The target is the putative septation protein SpoVG from Bacillota.

Target sequence: MTITDIRVRKIYPTGKMRGIVSVTFDDEFVVHDIKVIEGQNGFFIAMPSRKTPEGEFKDICHPIKSEMRKMMQDAVLAAYDEAAKAQKEEENNQDQENESHTLEVDYEEE

Starting minibinder sequence: SKEMKKLLKELKQSYPAFLAAIEEYEDKLEGGDADAAYDIMGLYYKYLDEADPSKKEKMRKNIGILKDFIEKLKQ

In silico complex, binder last:
């Protein structure tokens, strides 16, 4: 199986849970709600899970082979890092634009 | 919390190389620290890659216990 798309859905600026990601395999299958987590020993991913009728949380899917888990983790973390950098740059540009455009007209559409 | 103490005891027995780190997390988990639960989850995923197949199902169950703990703290 090959990863063909990664979509970073949310980025959280604080806390250990840093993001939510969707991963598409072979342009045919998507897994939603993969979590990006910052642990003490580095970033890792956690699989989507749900509460069972017995009250336990259980992963609804998981990689079977360690090579698959490492490949998914490396790809998702690379996509997360790119998206987090882009969001930070967008915030900095917005702050600069607000300062530069404080004196501009509010009706800049079209 | 009682489930967390059992989980930590099992981790200590399975992975003594992390014994000192686990002891640090015990106090934090008793205080309801979600960040400590995320850190322990990372340890479980790290060792899942190297564990005997016979241990992996139990390790995945313990990951579920950590997720349940974290979800309860959000409520």
């Amino acid at each position: 199986m090959t990863i063909t798309d990664i979509r970073v859905r949310k980025i959280y600026p604080t806390g250990k849970m840093r993001g939510i990601v969707s991963v598409t395999f072979d342009d045919e299958f998507v897994v939603h709600d993969i979590k990006v987590i910052e642990g003490q020993n580095g970033f890792f991913i956690a699989m989507p899970s749900r509460k069972t009728p017995e009250g336990e949380f259980k992963d609804i899917c998981h990689p079977i082979k360690s090579e698959m888990r490492k490949m998914m983790q490396d790809a998702v973390l690379a996509a997360y890092d790119e998206a987090a950098k882009a969001q930070k740059e967008e915030e900095n540009n917005q702050d600069q634009e607000n300062e530069s455009h404080t004196l501009e007209v509010d009706y800049e559409e079209e | 919390s009682k489930e967390m103490k059992k989980l930590l005891k099992e981790l200590k027995q399975s992975y003594p190389a992390f014994l000192a780190a686990i002891e640090e997390y015990e106090d934090k988990l008793e205080g309801g620290d979600a960040d400590a639960a995320y850190d322990i989850m990372g340890l479980y995923y790290k060792y899942l890659d190297e564990a005997d197949p016979s241990k992996k199902e139990k390790m995945r169950k313990n990951i579920g216990i950590l997720k349940d703990f974290i979800e309860k703290l959000k409520q």

All structures and binding outcomes here come from computational prediction, not from measurement.

## Candidate 1

Q: In the starting binder, Arg60 rests against target His62 and Asp68 against target Phe57. What follows from changing Arg60 to Glu and Asp68 to Gln?

A: Predicted binding is greatly reduced, so the starting design remains the reference. No reliable bound arrangement emerges. Reversing the charge at position 60 may be costly, but the two effects cannot be separated.

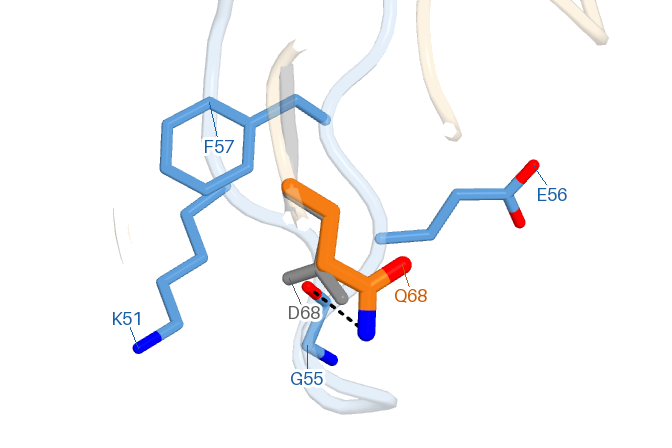
Asp68 to Gln near target Lys51, Glu56 and Phe57, with the old side chain gray, the new one orange and target residues blue. Only one of the repeated predictions is pictured each time, with dashes for its possible hydrogen bonds; the text follows the consensus of the predictions, so the two can differ.

## Candidate 2

Q: Binder Asp68 contacts target Phe57, while binder Lys74 has no lasting partner. How do Asp68 to Gly and Lys74 to Glu fare?

A: The candidate ranks higher and becomes the reference. Gly68 only grazes Phe57, Glu74 stays unengaged, and binder Glu71 gains a salt bridge to target Lys51. Removing a carboxylate beside an aromatic ring may help, though either change could be responsible.

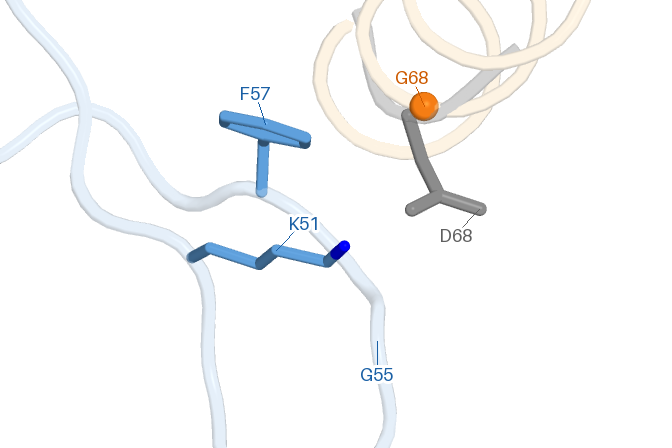
Asp68 to Gly near target Lys51, Gly55 and Phe57.

## Candidate 3

Q: Binder Asp39 forms a salt bridge with target Lys16 and a hydrogen bond with the target's Gln40 backbone. Binder Lys67 bonds to the target's Met47 backbone, pairs with its Asp59 and lies along its Phe57. What do Asp39 to Tyr and Lys67 to Ile do?

A: They are predicted to destabilize the complex severely, leaving its geometry uncertain. Both remove a charge that complements the target, a likely cause.

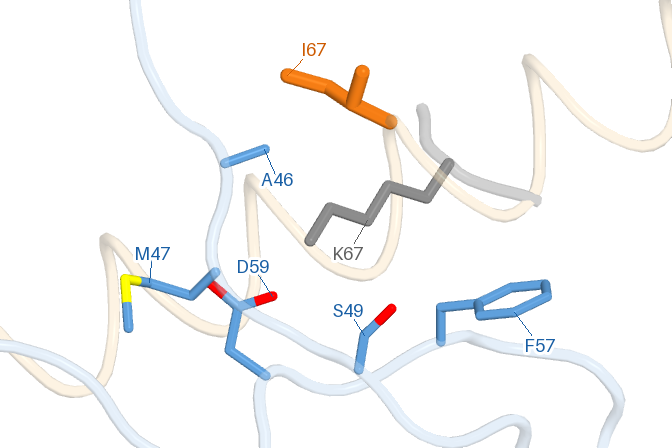
Lys67 to Ile, overlaid on the reference pose, near target Met47, Phe57 and Asp59.

## Candidate 4

Q: Binder Tyr25 hydrogen-bonds to target Gln40, and binder Glu71 pairs with target Lys51 beside Phe57. What is the effect of Tyr25 to His with Glu71 to Ile?

A: The predicted effect is strongly negative, with no dependable placement of the binder. Isoleucine cannot form the salt bridge, which may explain this, although His25 could contribute.

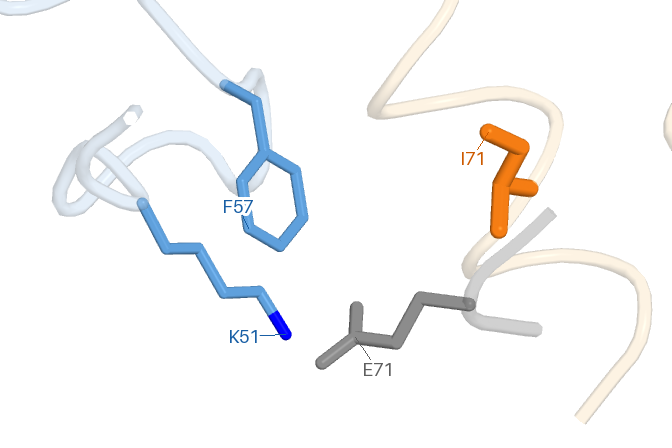
Glu71 to Ile, overlaid on the reference pose, near target Lys51 and Phe57.

## Candidate 5

Q: Binder Lys56 brushes target Ile64, and binder Ile65 brushes target Glu56. Where do Lys56 to Met and Ile65 to Ala leave the design?

A: It ranks far lower and cannot be docked with confidence. Such light contacts do not explain the loss; alanine might weaken the binder's own helix packing.

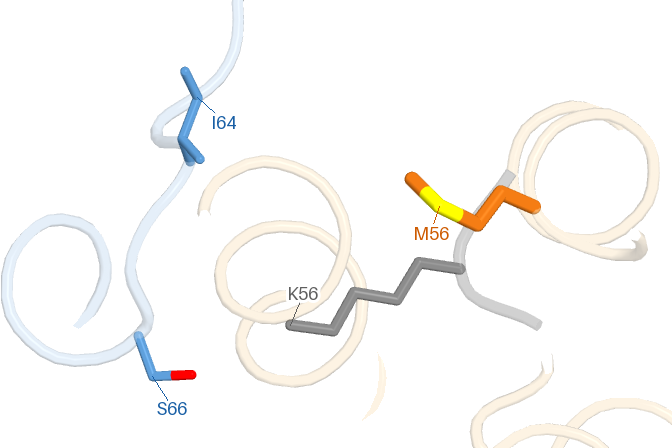
Lys56 to Met, overlaid on the reference pose, near target Ile64 and Ser66.

## Candidate 6

Q: In the binder's third helix, Met41 sits against target Phe44 and Gly42 just reaches it. What happens with Met41 to Val and Gly42 to Asn?

A: Predicted binding is sharply reduced. Val41 hardly reaches Phe44, while Asn42 meets the ring and hydrogen-bonds to target Arg69. Binder Asp35 takes over the salt bridge to target Lys16 from Asp39, and binder Tyr38 loses target Met17. Added bulk at position 42 may displace the helix, and valine may be too short.

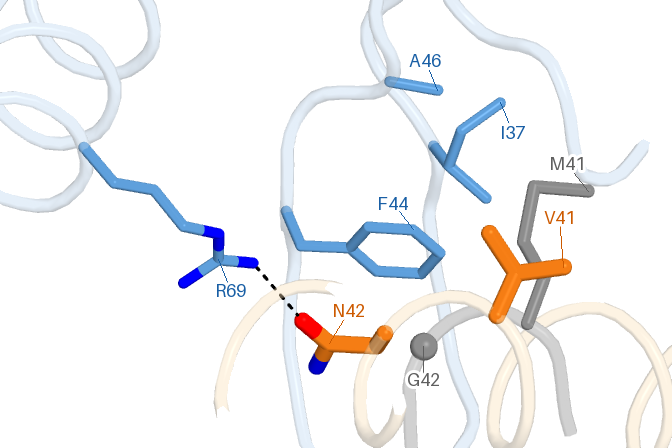
Met41 to Val and Gly42 to Asn near target Ile37, Phe44, Ala46 and Arg69.

## Candidate 7

Q: Binder Asp35 touches target Lys16, and binder Tyr38 lies against target Lys16, Met17 and Ile37. How does the complex respond to Asp35 to Ser and Tyr38 to Arg?

A: The pair is predicted to destabilize it greatly, and no trustworthy pose remains. Arginine probably suits this largely nonpolar patch poorly, and both changes make the binder more positive near Lys16.

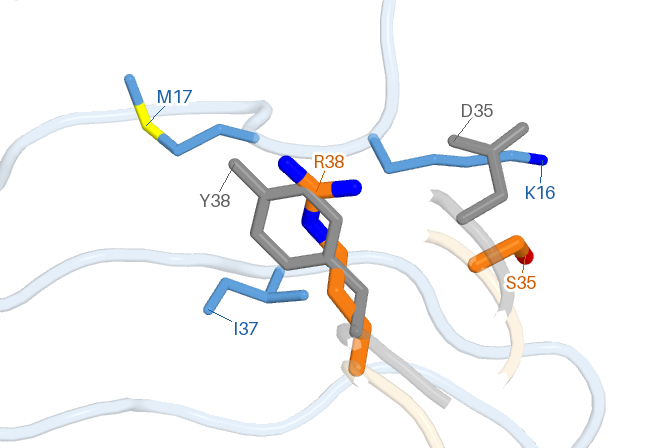
Asp35 to Ser and Tyr38 to Arg near target Lys16, Met17 and Ile37.

## Candidate 8

Q: Binder Asp49 touches target Ser66 and pairs with target Arg69; binder Lys67 engages target Met47, Phe57 and Asp59. What comes of Asp49 to Gln and Lys67 to His?

A: The candidate ranks much lower, its binding mode unresolved. Both replacements are polar but essentially uncharged, suggesting that polarity alone cannot replace these salt bridges.

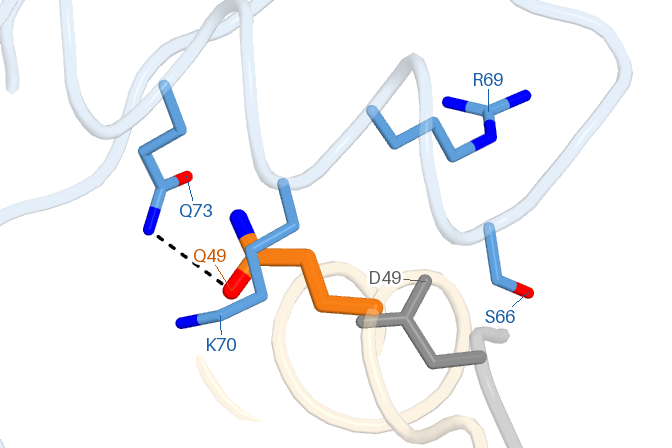
Asp49 to Gln near target Ser66, Arg69 and Lys70.

## Candidate 9

Q: Binder Asp49 pairs with target Arg69, and binder Arg60 hydrogen-bonds to target His62. What is predicted for Asp49 to Glu and Arg60 to Ile?

A: The effect is negative. Glu49 touches Arg69 without a salt bridge, and Ile60 touches His62 without a hydrogen bond. Binder Lys56 gains a bond to the target's Ile64 backbone, apparently too little to compensate. Glutamate keeps the charge, but its extra length may misplace it.

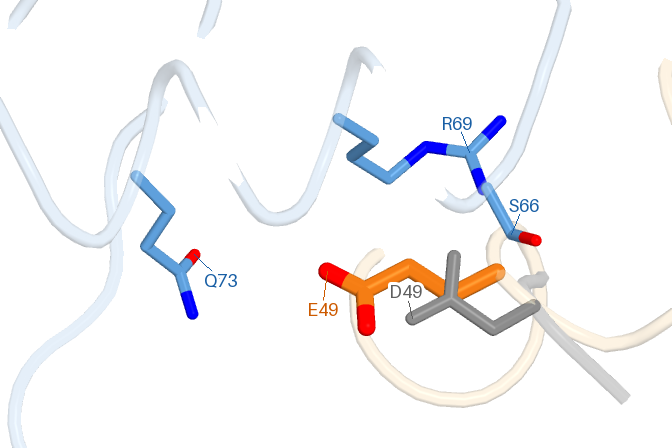
Asp49 to Glu near target Ser66, Arg69 and Gln73.

## Candidate 10

Q: Binder Met41 contacts target Phe44, and binder Ile65 skims target Glu56. What results from Met41 to Ile and Ile65 to Leu?

A: Predicted binding is essentially unchanged, and the reference stands. Ile41 keeps the Phe44 contact, while Leu65 settles against Glu56. Both positions seem to tolerate a nonpolar side chain of similar size.

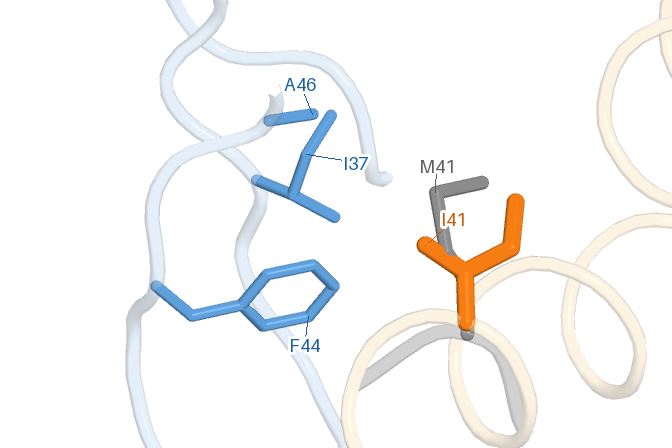
Met41 to Ile near target Ile37, Phe44 and Ala46.

## Candidate 11

Q: Binder Tyr25 hydrogen-bonds to target Gln40, and binder Glu71 engages target Lys51 and Phe57. How do Tyr25 to Leu and Glu71 to Asp compare?

A: Predicted binding is greatly improved, making this the new reference. Leu25 leans against Gln40, and Asp71 retains both partners. Binder Lys56 now hydrogen-bonds to target Ser66, while binder Tyr45 gives up bonds to target Met47 and Asp59 and meets target Arg69. Unlike Ile71, aspartate preserves the salt bridge, and its shorter reach may seat the binder better. Neither change can be credited alone.

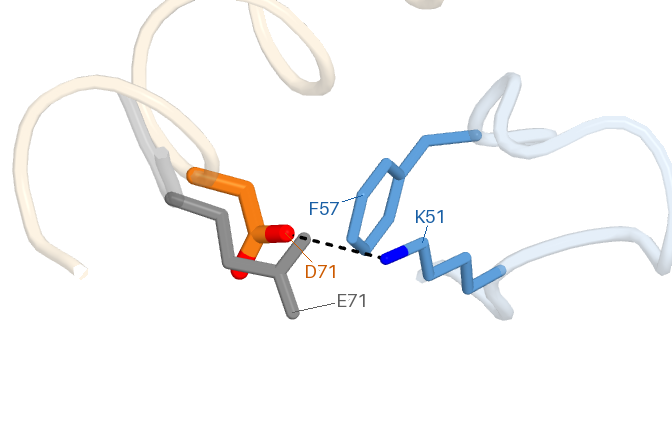
Glu71 to Asp near target Lys51 and Phe57.

## Candidate 12

Q: Binder Asp49 now contacts target Ser66, Arg69 and Lys70, and binder Lys67 still pairs with target Asp59. What follows from Asp49 to Leu and Lys67 to Met?

A: The predicted effect is heavily negative, and the binder finds no convincing position. These side chains roughly preserve shape but remove charge, probably leaving charged target residues without partners.

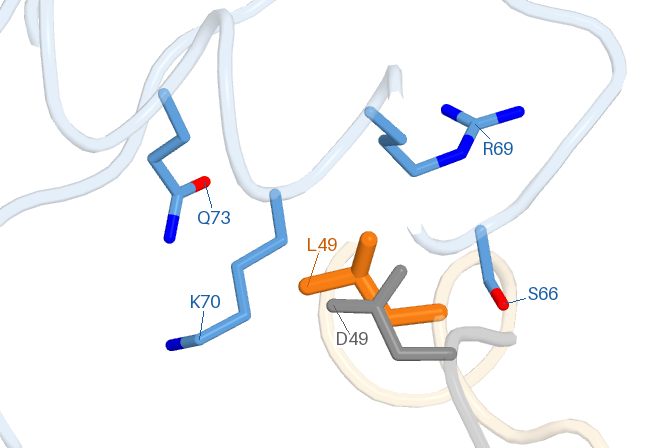
Asp49 to Leu near target Ser66, Arg69 and Lys70.

## Candidate 13

Q: Leu29 and Gly31, in the binder's second helix, make no persistent target contact. What do Leu29 to Val and Gly31 to Asn do?

A: The candidate ranks lower, though neither new residue engages the target. Binder Glu24 and Lys28 gain hydrogen bonds to target Gln40, but Lys28 approaches the like-charged target Lys16, and binder Lys56 loses its bond to target Ser66. A shift in the helix may be the indirect cause.

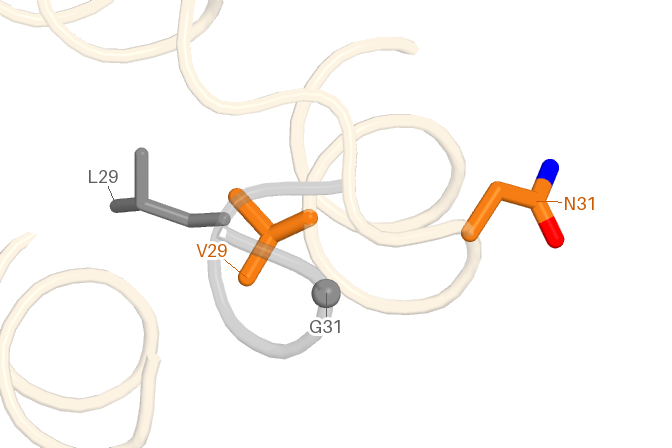
Leu29 to Val and Gly31 to Asn, with no target residue close enough to draw.

## Candidate 14

Q: Binder Tyr45 lies against target Phe44, Ala46 and Arg69, and binder Lys46 against target Asn41. How do Tyr45 to Trp and Lys46 to Thr fare?

A: They are predicted to destabilize the complex substantially. Trp45 keeps Phe44 and Arg69 but loses Ala46, and Thr46 loses Asn41. Binder Leu25 and Asp49 also shed contacts. The larger ring may fit poorly, and threonine is probably too short.

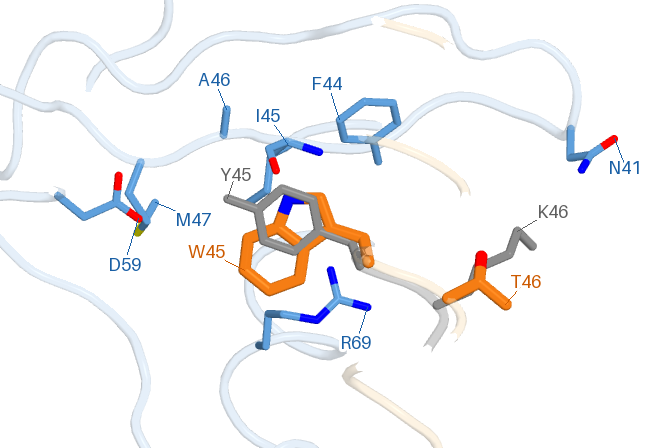
Tyr45 to Trp and Lys46 to Thr near target Asn41, Phe44, Ala46 and Arg69.

## Candidate 15

Q: Binder Asp39 engages target Lys16 and Gln40. Binder Arg60 touches target His62 and bonds to the target backbone at Pro63 and Ile64. What happens with Asp39 to Tyr and Arg60 to Leu?

A: Predicted binding is far weaker, with no credible docked structure. Tyrosine lacks the charge to pair with Lys16, and leucine's side chain cannot donate hydrogen bonds; either loss could matter.

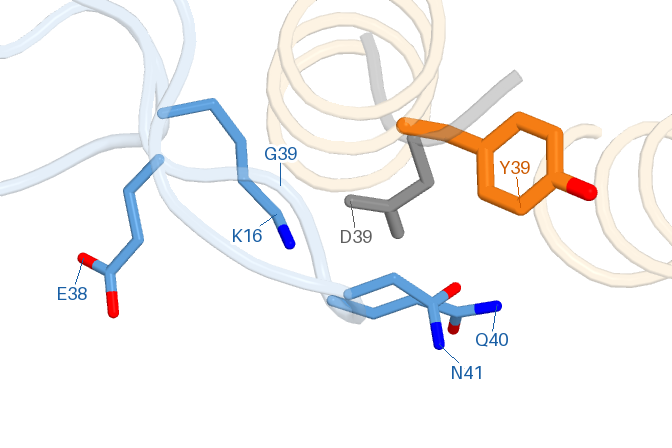
Asp39 to Tyr, overlaid on the reference pose, near target Lys16, Gln40 and Asn41.

## Candidate 16

Q: Binder Asp39 and Lys67 form salt bridges with target Lys16 and Asp59, respectively. What is the outcome of Asp39 to Trp and Lys67 to Leu?

A: The design ranks far below the reference, and its placement is unreliable. As in candidate 3, hydrophobic bulk seems a poor substitute for paired charges.

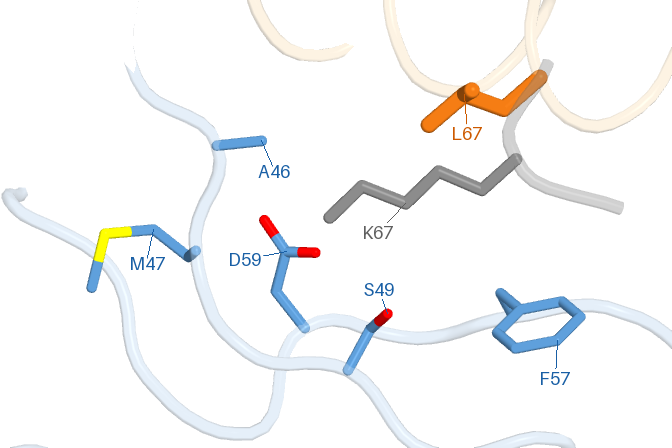
Lys67 to Leu, overlaid on the reference pose, near target Met47, Phe57 and Asp59.

## Candidate 17

Q: Binder Lys46 touches target Asn41, and binder Gly68 grazes target Phe57. What is predicted for Lys46 to Pro and Gly68 to Glu?

A: A large negative effect. Pro46 loses Asn41, while Glu68 presses against target Gly55, Glu56 and Phe57. Binder Arg60 moves near the like-charged target Arg69, and the hydrogen bonds to target Ser66 disappear. Proline may distort the third helix, and glutamate may crowd a spot better left open.

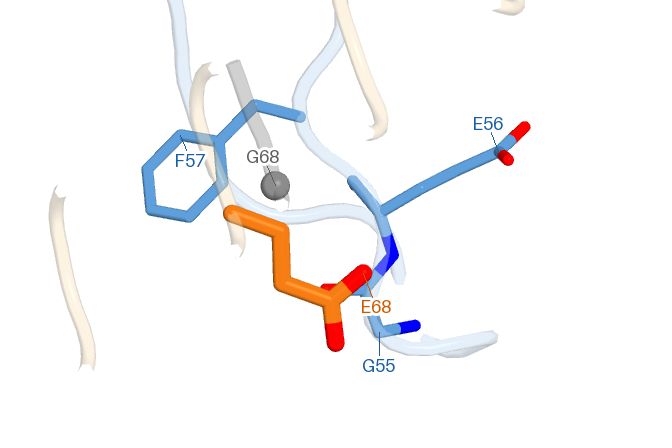
Gly68 to Glu near target Gly55, Glu56 and Phe57.

## Candidate 18

Q: Binder Gly42 and Gly64 lightly touch target Phe44 and Phe57, respectively. Where do Gly42 to Thr and Gly64 to Ile leave the design?

A: It ranks much lower, with no well-defined complex. Glycine may let the helices approach these rings closely, whereas branched side chains would get in the way.

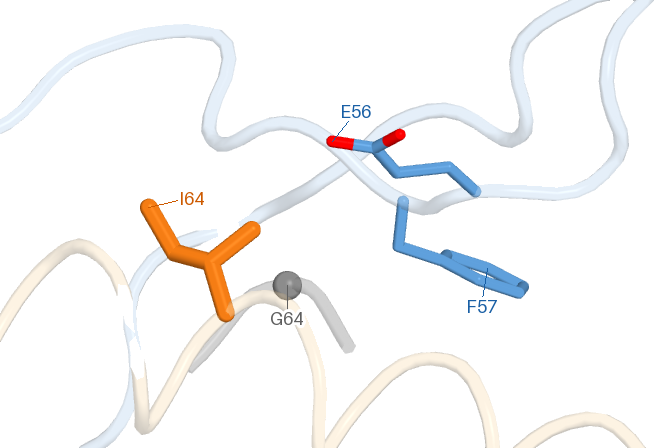
Gly64 to Ile, overlaid on the reference pose, near target Glu56 and Phe57.

## The final design

The best design is candidate 11, carrying Tyr25 to Leu, Asp68 to Gly, Glu71 to Asp and Lys74 to Glu. It ranks far above the start, with a confidently predicted interface.

Final sequence: SKEMKKLLKELKQSYPAFLAAIEELEDKLEGGDADAAYDIMGLYYKYLDEADPSKKEKMRKNIGILKGFIDKLEQ

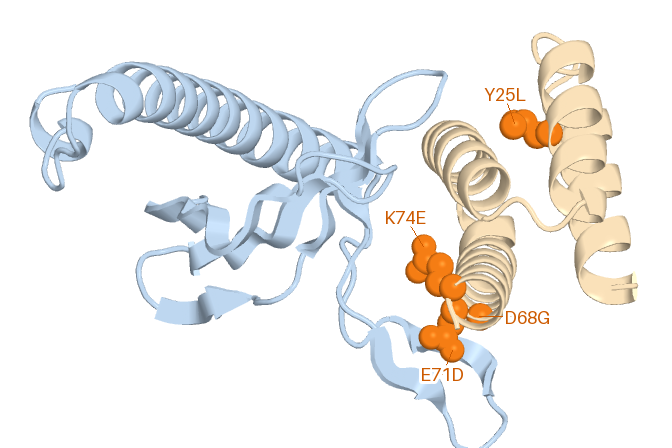
The final complex, with the target pale blue, the binder pale orange and side chains that differ from the start as orange spheres.

## What the target wants

Because changes came in pairs, preferences at single positions are inferences. The predictions favor complementary charges on the binder's third and fourth helices: Asp39 for target Lys16, Asp49 for target Arg69, Lys67 for target Asp59 and Asp71 for target Lys51. Binder Lys56 and Arg60 add hydrogen bonds to the target between Pro63 and Ser66.

Close packing is also favored: binder Tyr38 against target Met17 and Ile37, Tyr45 and Met41 (or Ile41) against target Phe44, Leu25 against target Gln40, and Lys46 reaching target Asn41. Glycine appears to suit binder positions 42, 64 and 68, which face the target's phenylalanines.

The predictions disfavor neutralizing the salt bridges, enlarging those glycines, putting proline within the third helix and bringing positive charge near target Lys16 or Arg69.